# Shaping a minibinder against a major tail protein

The target is a major tail protein from an uncultured Cellulosilyticum species, possibly just one domain of it. Its site combines a largely nonpolar helical surface with strands and loops bearing several lysines.

Target sequence: MSSVATGFKNLVYCVMDDNDKETYKSDVKKLGSAISMKLTPSTSEEELYCDNVLDEVLSAMNKFKVELEIKDLEESVEADIYGHLVDTTNGGIIKKSTDVAPNVAVGGIITYADGTEKYFWLTKVKFAEADDEAKTEGEKKEAQTKKITGTGSARARDKVWKHSARTDNTAFTETKQKSYFKAPYEITTVSS

Starting binder, 63 residues in three helices: SNMTLEELKAKLREVVEQFFEKYPEISEEDRAIVRMNLEAQIDMGEEEMIEFTIAVFERVLAQ

Predicted starting complex, target first:
Amino acid sequence: MSSVATGFKNLVYCVMDDNDKETYKSDVKKLGSAISMKLTPSTSEEELYCDNVLDEVLSAMNKFKVELEIKDLEESVEADIYGHLVDTTNGGIIKKSTDVAPNVAVGGIITYADGTEKYFWLTKVKFAEADDEAKTEGEKKEAQTKKITGTGSARARDKVWKHSARTDNTAFTETKQKSYFKAPYEITTVSS
Amino acid sequence: SNMTLEELKAKLREVVEQFFEKYPEISEEDRAIVRMNLEAQIDMGEEEMIEFTIAVFERVLAQ
Repeated sequence: MSSVATGFKNLVYCVMDDNDKETYKSDVKKLGSAISMKLTPSTSEEELYCDNVLDEVLSAMNKFKVELEIKDLEESVEADIYGHLVDTTNGGIIKKSTDVAPNVAVGGIITYADGTEKYFWLTKVKFAEADDEAKTEGEKKEAQTKKITGTGSARARDKVWKHSARTDNTAFTETKQKSYFKAPYEITTVSS
Repeated sequence: SNMTLEELKAKLREVVEQFFEKYPEISEEDRAIVRMNLEAQIDMGEEEMIEFTIAVFERVLAQ
């Protein structure tokens, strides 16, 4: 299947609540309606020098830039992915120049022309906020679309950067499909 | 390169196997991690990522 999907649905995220343990908050939230997603290398061959050849090849495989074009990105979702404070006393959102974006898991469903669907989780992505000034580039004026960019990597605890499962794989049952987005992917201690 | 996506996928699988042959000391646990990442790239189907990864494996194999 080419890198060009015919569509997306069910784009979600889940904020990591502990960067050291790499654990997640309990709630998986809608990120918005994806228009496109692209992953590209986050570095060059020259910059991937490592004394350990295993670390070198793994870095090439599991570090990447993520570009998402999203319709209907809500302000509360932006606060979550960019690490802004919710003012529970006075109401509203507090944006400080020292805010630090959390790591998040990003999941969704890619649709293909043959009717196959691919469920996925990117386990660890950190988005970079552009300035809040009016977006004078491109697409801002017709649809309320937003391009968000971030860097993805593997979880240190289990080296997983992505899981995916196709609906034409008999091991990926309807029951597993229905529960897939209840939490970010974890390597299961397998009973199946 | 002018390789098709399917040719790129096949090449990536090939260089991963050559890597394991060159470094027999890599544990089965670590090989499983490499294979998991290989399948993730194959499933995502991003030609630029696959090309970059092949180039890194080829550099490592040439050492």

However plausible, the structures and binding effects described here are computed, not measured. Each trial alters the parent, the best design so far, and its changes carry forward only if predicted binding improves.

## The helical surface and its borders

How should we classify E47L+F52L: affinity-enhancing, affinity-reducing or neutral?

Prediction: strongly affinity-reducing. Binder F52, in helix 3, spreads across target P41, T43, S44, E45, L48 and A60, whereas leucine reaches only P41 and E45. Binder position 47 makes no steady contact either way, so losing the broad ring is the likelier cause.

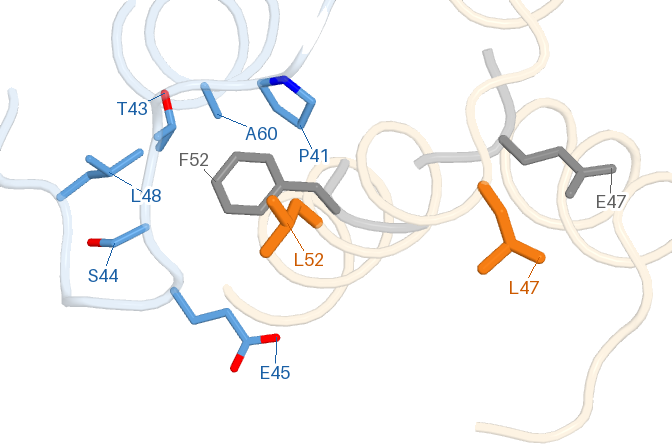
F52L+E47L near target P41, E45 and A60, with old side chains gray, new ones orange and target residues blue. In every panel, a dashed line is a polar contact in that particular model; the text follows the consensus of the predictions, so the two can differ.

Should we expect Y23D+L38Y+F57M to keep, gain or lose binding?

Prediction: likely to lose a great deal. The new Y38 rests against target M61, but binder position 57 gives up that same residue, and loop position 23 leaves target V53. One added ring apparently cannot replace two that cover nonpolar surface.

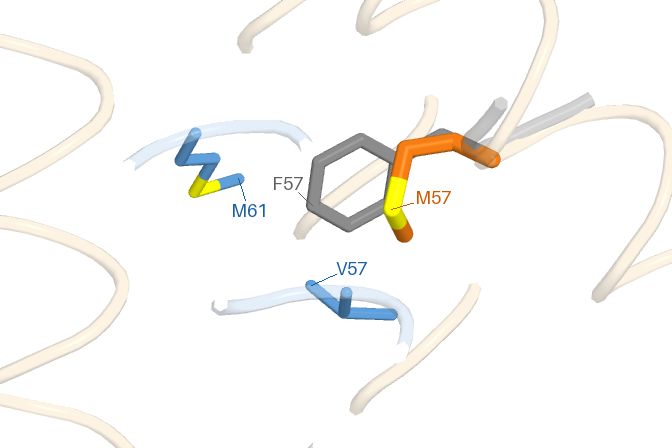
F57M beside target V57 and M61.

How does Q41E+A55L look for binding?

Prediction: unremarkable, with binding about unchanged. Binder Q41, in helix 2, hydrogen-bonds to the backbone of target M61; glutamate, lacking the amide donor, lies against target W161 instead. Binder position 55 only grazes target E45 in either form. The parent stays.

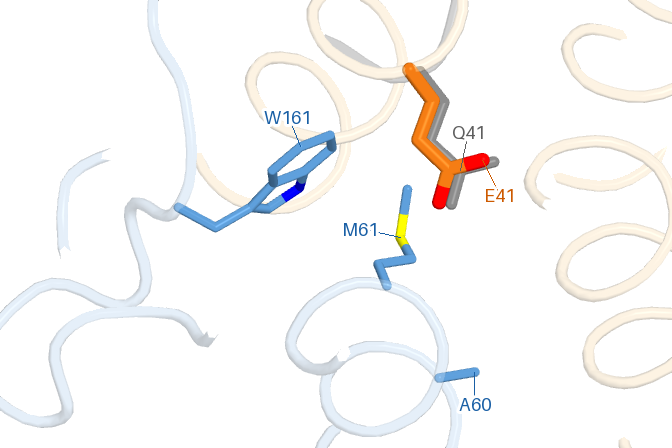
Q41E among target A60, M61 and W161.

In the model, does D30I+F57M tighten or loosen the complex?

Prediction: it loosens the complex. Isoleucine at binder position 30 touches target L54, as aspartate does. Methionine at 57 again keeps target V57 but misses M61, suggesting that phenylalanine is better shaped to span both.

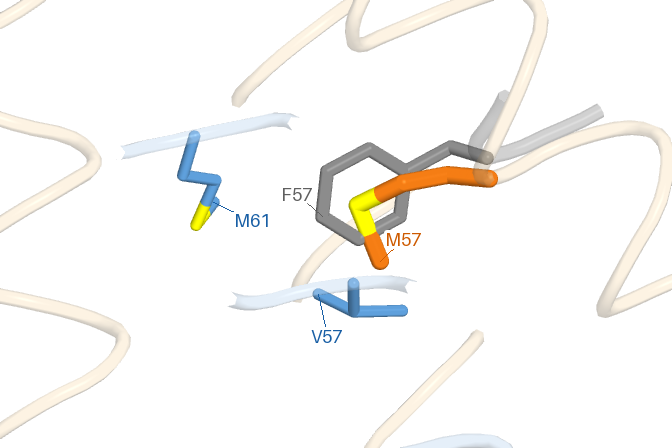
F57M with target V57 and M61.

Is E48M+M49Y affinity-enhancing, affinity-reducing or neutral?

Prediction: sharply affinity-reducing. Binder M49 nestles among target L39, T40, P41 and F64. Tyrosine adds hydrogen bonds to the target backbone at M61 and K63 but abandons L39 and T40, perhaps because a rigid ring fits less well. Binder position 48 also loses its faint contacts.

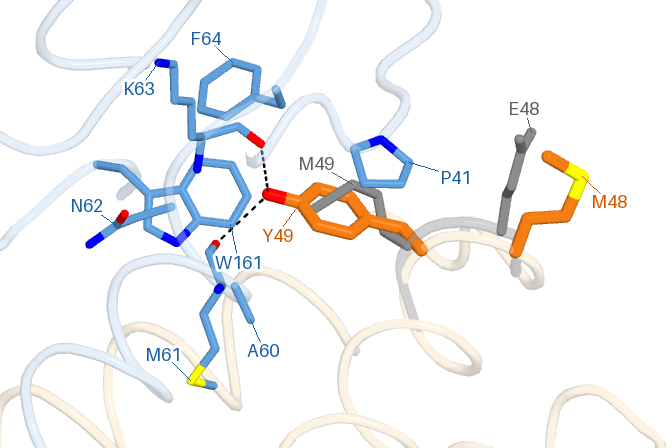
M49Y+E48M near target P41, M61, K63 and F64.

Would D43N+F52I+A55E keep, gain or lose binding?

Prediction: likely to lose heavily. The variant cannot be placed reliably, so its contacts are unknown. Possible costs include removing the F52 ring, neutralizing binder D43 near target K118, and putting a negative charge beside target E45.

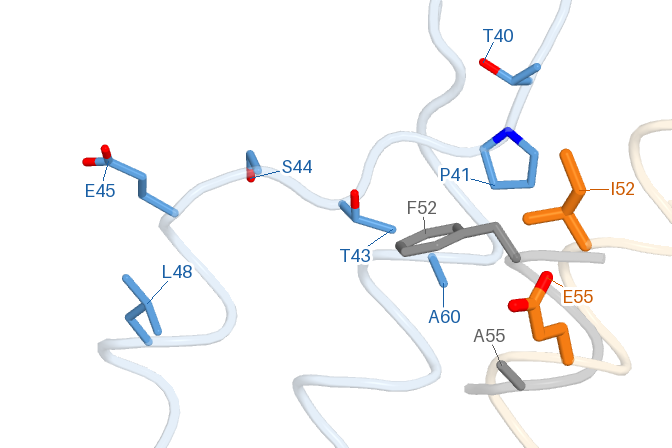
F52I+A55E with target P41, E45, L48 and A60.

What is the binding outlook for D30V+R59W?

Prediction: very poor, and no dependable bound arrangement emerges. In the parent, D30 touches target L54, while R59 forms a salt bridge with target E56 and a hydrogen bond to the backbone of target E45. Tryptophan cannot supply that charge pairing, which may contribute.

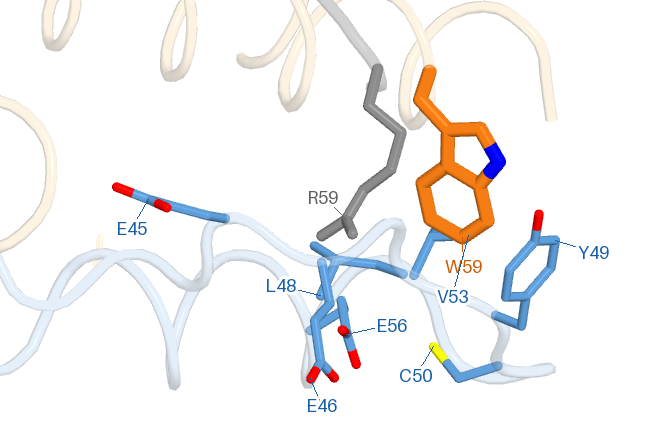
R59W near target E45, L48 and E56.

## Helix 2 and the lysine-bearing strands

Does I33E+A40N tighten or loosen the modelled complex?

Prediction: it tightens the complex. Binder position 33 still meets target L58 and K159, and position 40 still meets target W161 and K162. Polar side chains plausibly suit these lysine neighbours, though the contacts do not single out either change. This variant becomes the parent.

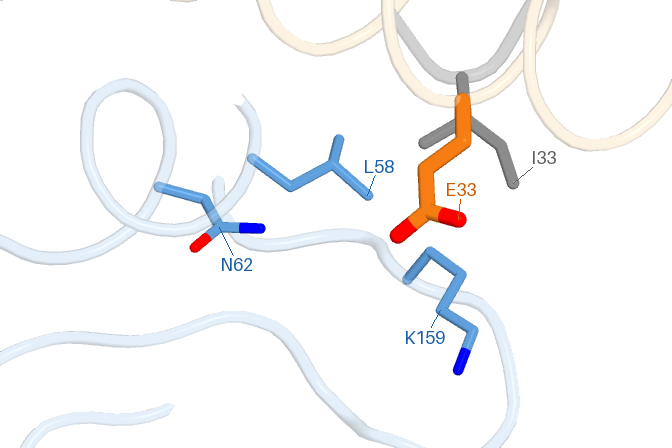
I33E beside target L58, N62 and K159.

Where does N37R+E48L belong: affinity-enhancing, affinity-reducing or neutral?

Prediction: strongly affinity-reducing, with no trustworthy placement. The parent's N37 lies against target M61 and hydrogen-bonds to W161, while its E48 touches target T40 and P41. Arginine may be too long, or unwelcome near target K159, but the two changes cannot be separated.

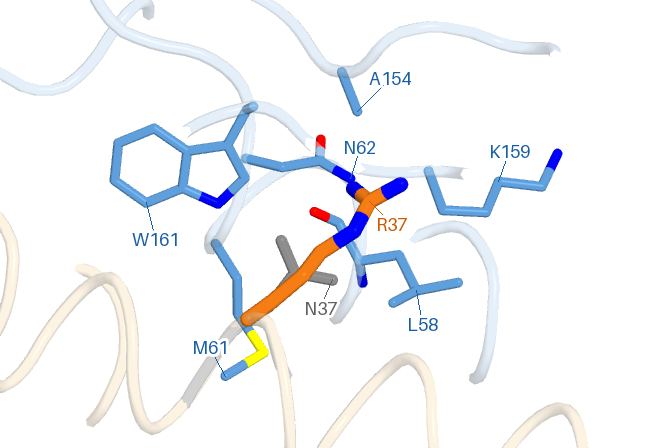
N37R near target M61, K159 and W161, with the variant laid onto the parent's pose.

Do we expect D43V+M44Y to keep, gain or lose binding?

Prediction: likely to lose much of it. In this parent, D43 forms salt bridges with target K118 and K162 and a hydrogen bond to S164; valine makes none. Tyrosine at binder position 44 trades target L39 and W161 for H163. Both polar and nonpolar anchoring appear to suffer.

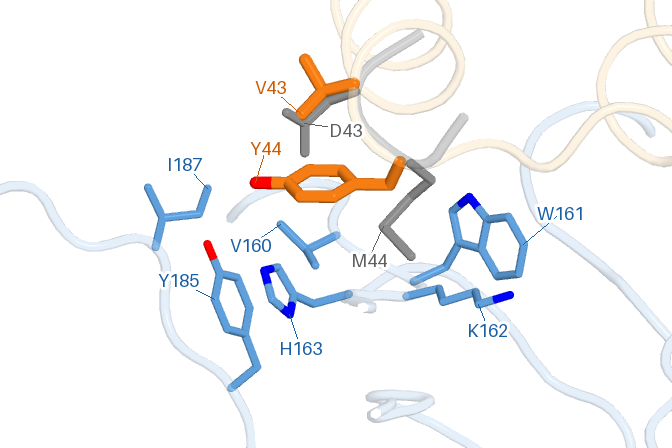
M44Y+D43V near target W161, K162 and H163, with the old binder laid onto the new pose.

How does M44L+G45E+T53I look for binding?

Prediction: promising, as binding improves. Binder L44 retains target L39, W161 and K162, and binder position 45 still makes no steady contact. In helix 3, I53 replaces threonine's hydrogen bond to the target A60 backbone with nonpolar contact, while keeping target M61. Better packing may explain the gain, though no change is tested alone. All three pass into the new parent.

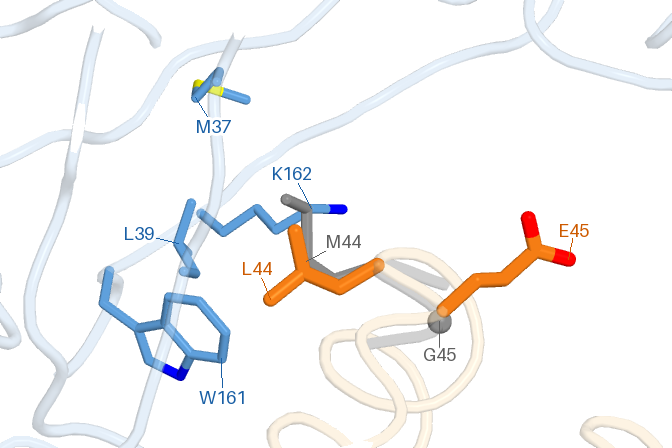
M44L+G45E by target M37, L39, W161 and K162.

In the model, is the complex tighter or looser with N37H+L44M?

Prediction: neither; it is about the same. Histidine preserves the hydrogen bond to target W161 and adds contact with target N62, while methionine touches the same residues as leucine. Both positions seem to accept substitutes that do the same job. The parent is retained.

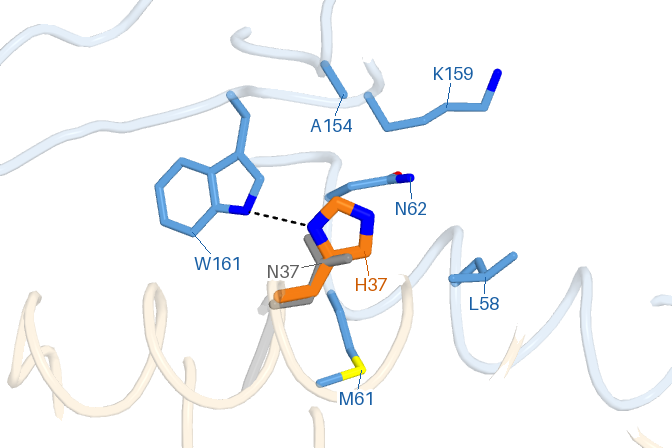
N37H among target M61, N62 and W161.

## The strand pocket and the flanks of the site

Would you call D30L+M49I affinity-enhancing, affinity-reducing or neutral?

Prediction: greatly affinity-reducing. Binder position 30 stays on target L54, but isoleucine at 49 no longer reaches target F64, and binder N37 loses its hydrogen bond to target W161. A shorter, branched side chain probably underfills the pocket that methionine occupies.

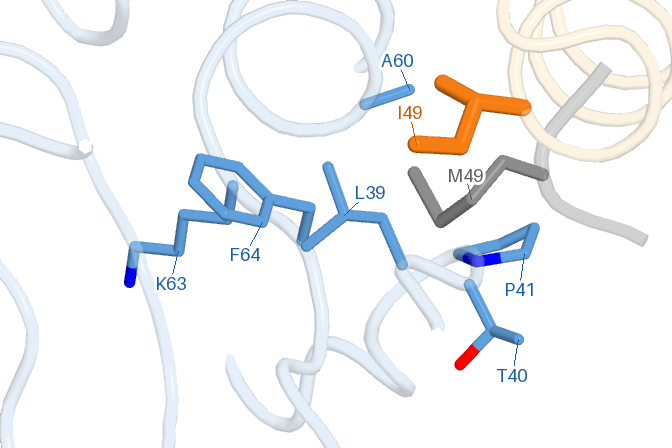
M49I by target L39, T40, P41 and F64.

Is Q41E+D43L+L44N expected to keep, gain or lose binding?

Prediction: likely to suffer a large loss. Leucine at binder position 43 forfeits the bonds to target K118, K162 and S164, and asparagine at 44 leaves target L39 and W161. Q41E again drops its hydrogen bond, but its earlier appearance in a neutral pair makes the other two changes likelier causes.

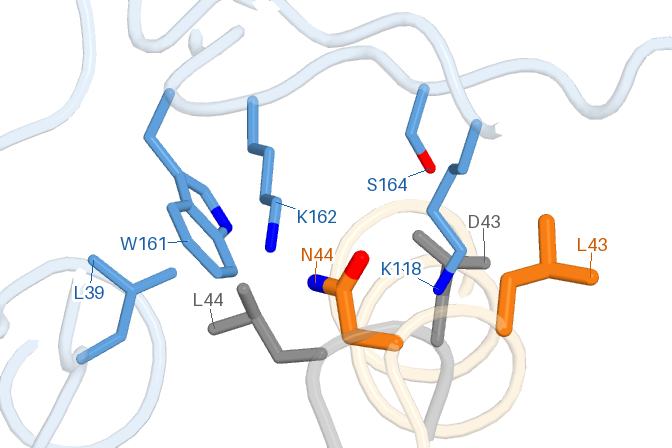
L44N+D43L with target L39, K118, W161, K162 and S164.

How does binding fare with D30H+R31K+V60I?

Prediction: poorly; it deteriorates. Binder position 30 keeps target L54, position 31 has no steady partner, and position 60 keeps target V53 and E56. These contacts do not explain the decline, although others slip, including binder V56 on target V57.

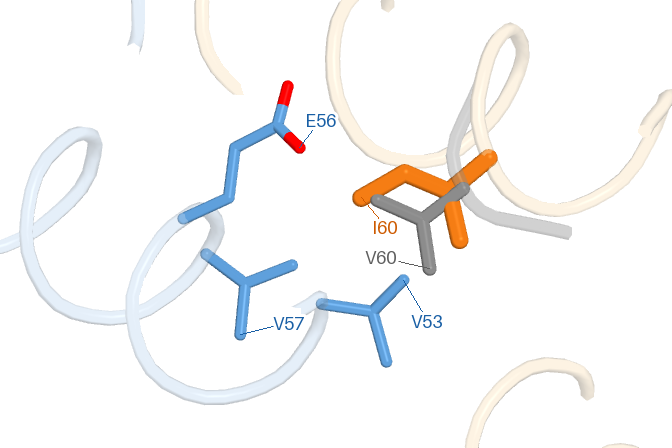
V60I beside target V53, E56 and V57.

Does M49L+A55R+V56R tighten or loosen the computed complex?

Prediction: it loosens the complex greatly. Leucine at binder position 49 falls short of target F64, as isoleucine does, and R55 finds no steady partner. Binder R56 touches target E56 but leaves L48 and V57, so a long, charged side chain seems ill suited to that nonpolar patch.

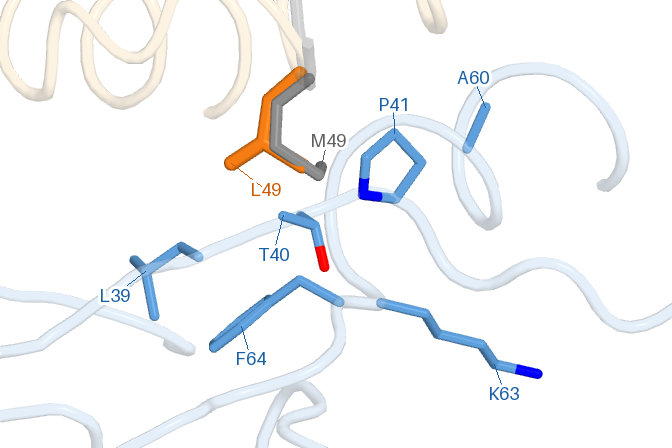
M49L near target L39, T40, P41 and F64.

## The whole interface

The best design carries I33E+A40N+M44L+G45E+T53I. It is predicted to bind far better than the starting binder, with a confidently modelled interface.

Final sequence: SNMTLEELKAKLREVVEQFFEKYPEISEEDRAEVRMNLENQIDLEEEEMIEFIIAVFERVLAQ

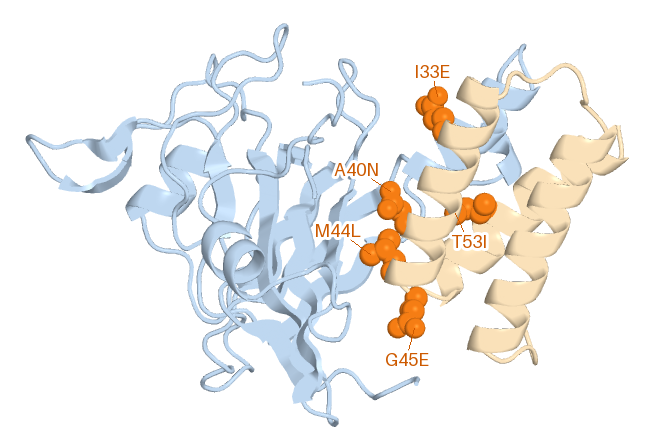
The final complex, with the target pale blue, the binder pale orange and side chains that differ from the start as orange spheres.

What, then, does this target want? Along binder helix 3, the predictions favor shaped nonpolar side chains: phenylalanines at 52 and 57, compact residues at 53 and 56, and a methionine at 49 that reaches both target L39 and F64. They also favor keeping binder R59 near target E45 and E56.

Along helix 2, they favor aspartate at 43 for target K118, K162 and S164, leucine or methionine at 44, asparagine or histidine at 37 to bond with target W161, and polar residues at 33 and 40 beside the target's lysines.

They disfavor removing the interface rings, putting branched or aromatic residues at binder position 49, making 43 nonpolar, and placing arginine at 37 or 56. Since every trial combines changes, each of these preferences remains an inference.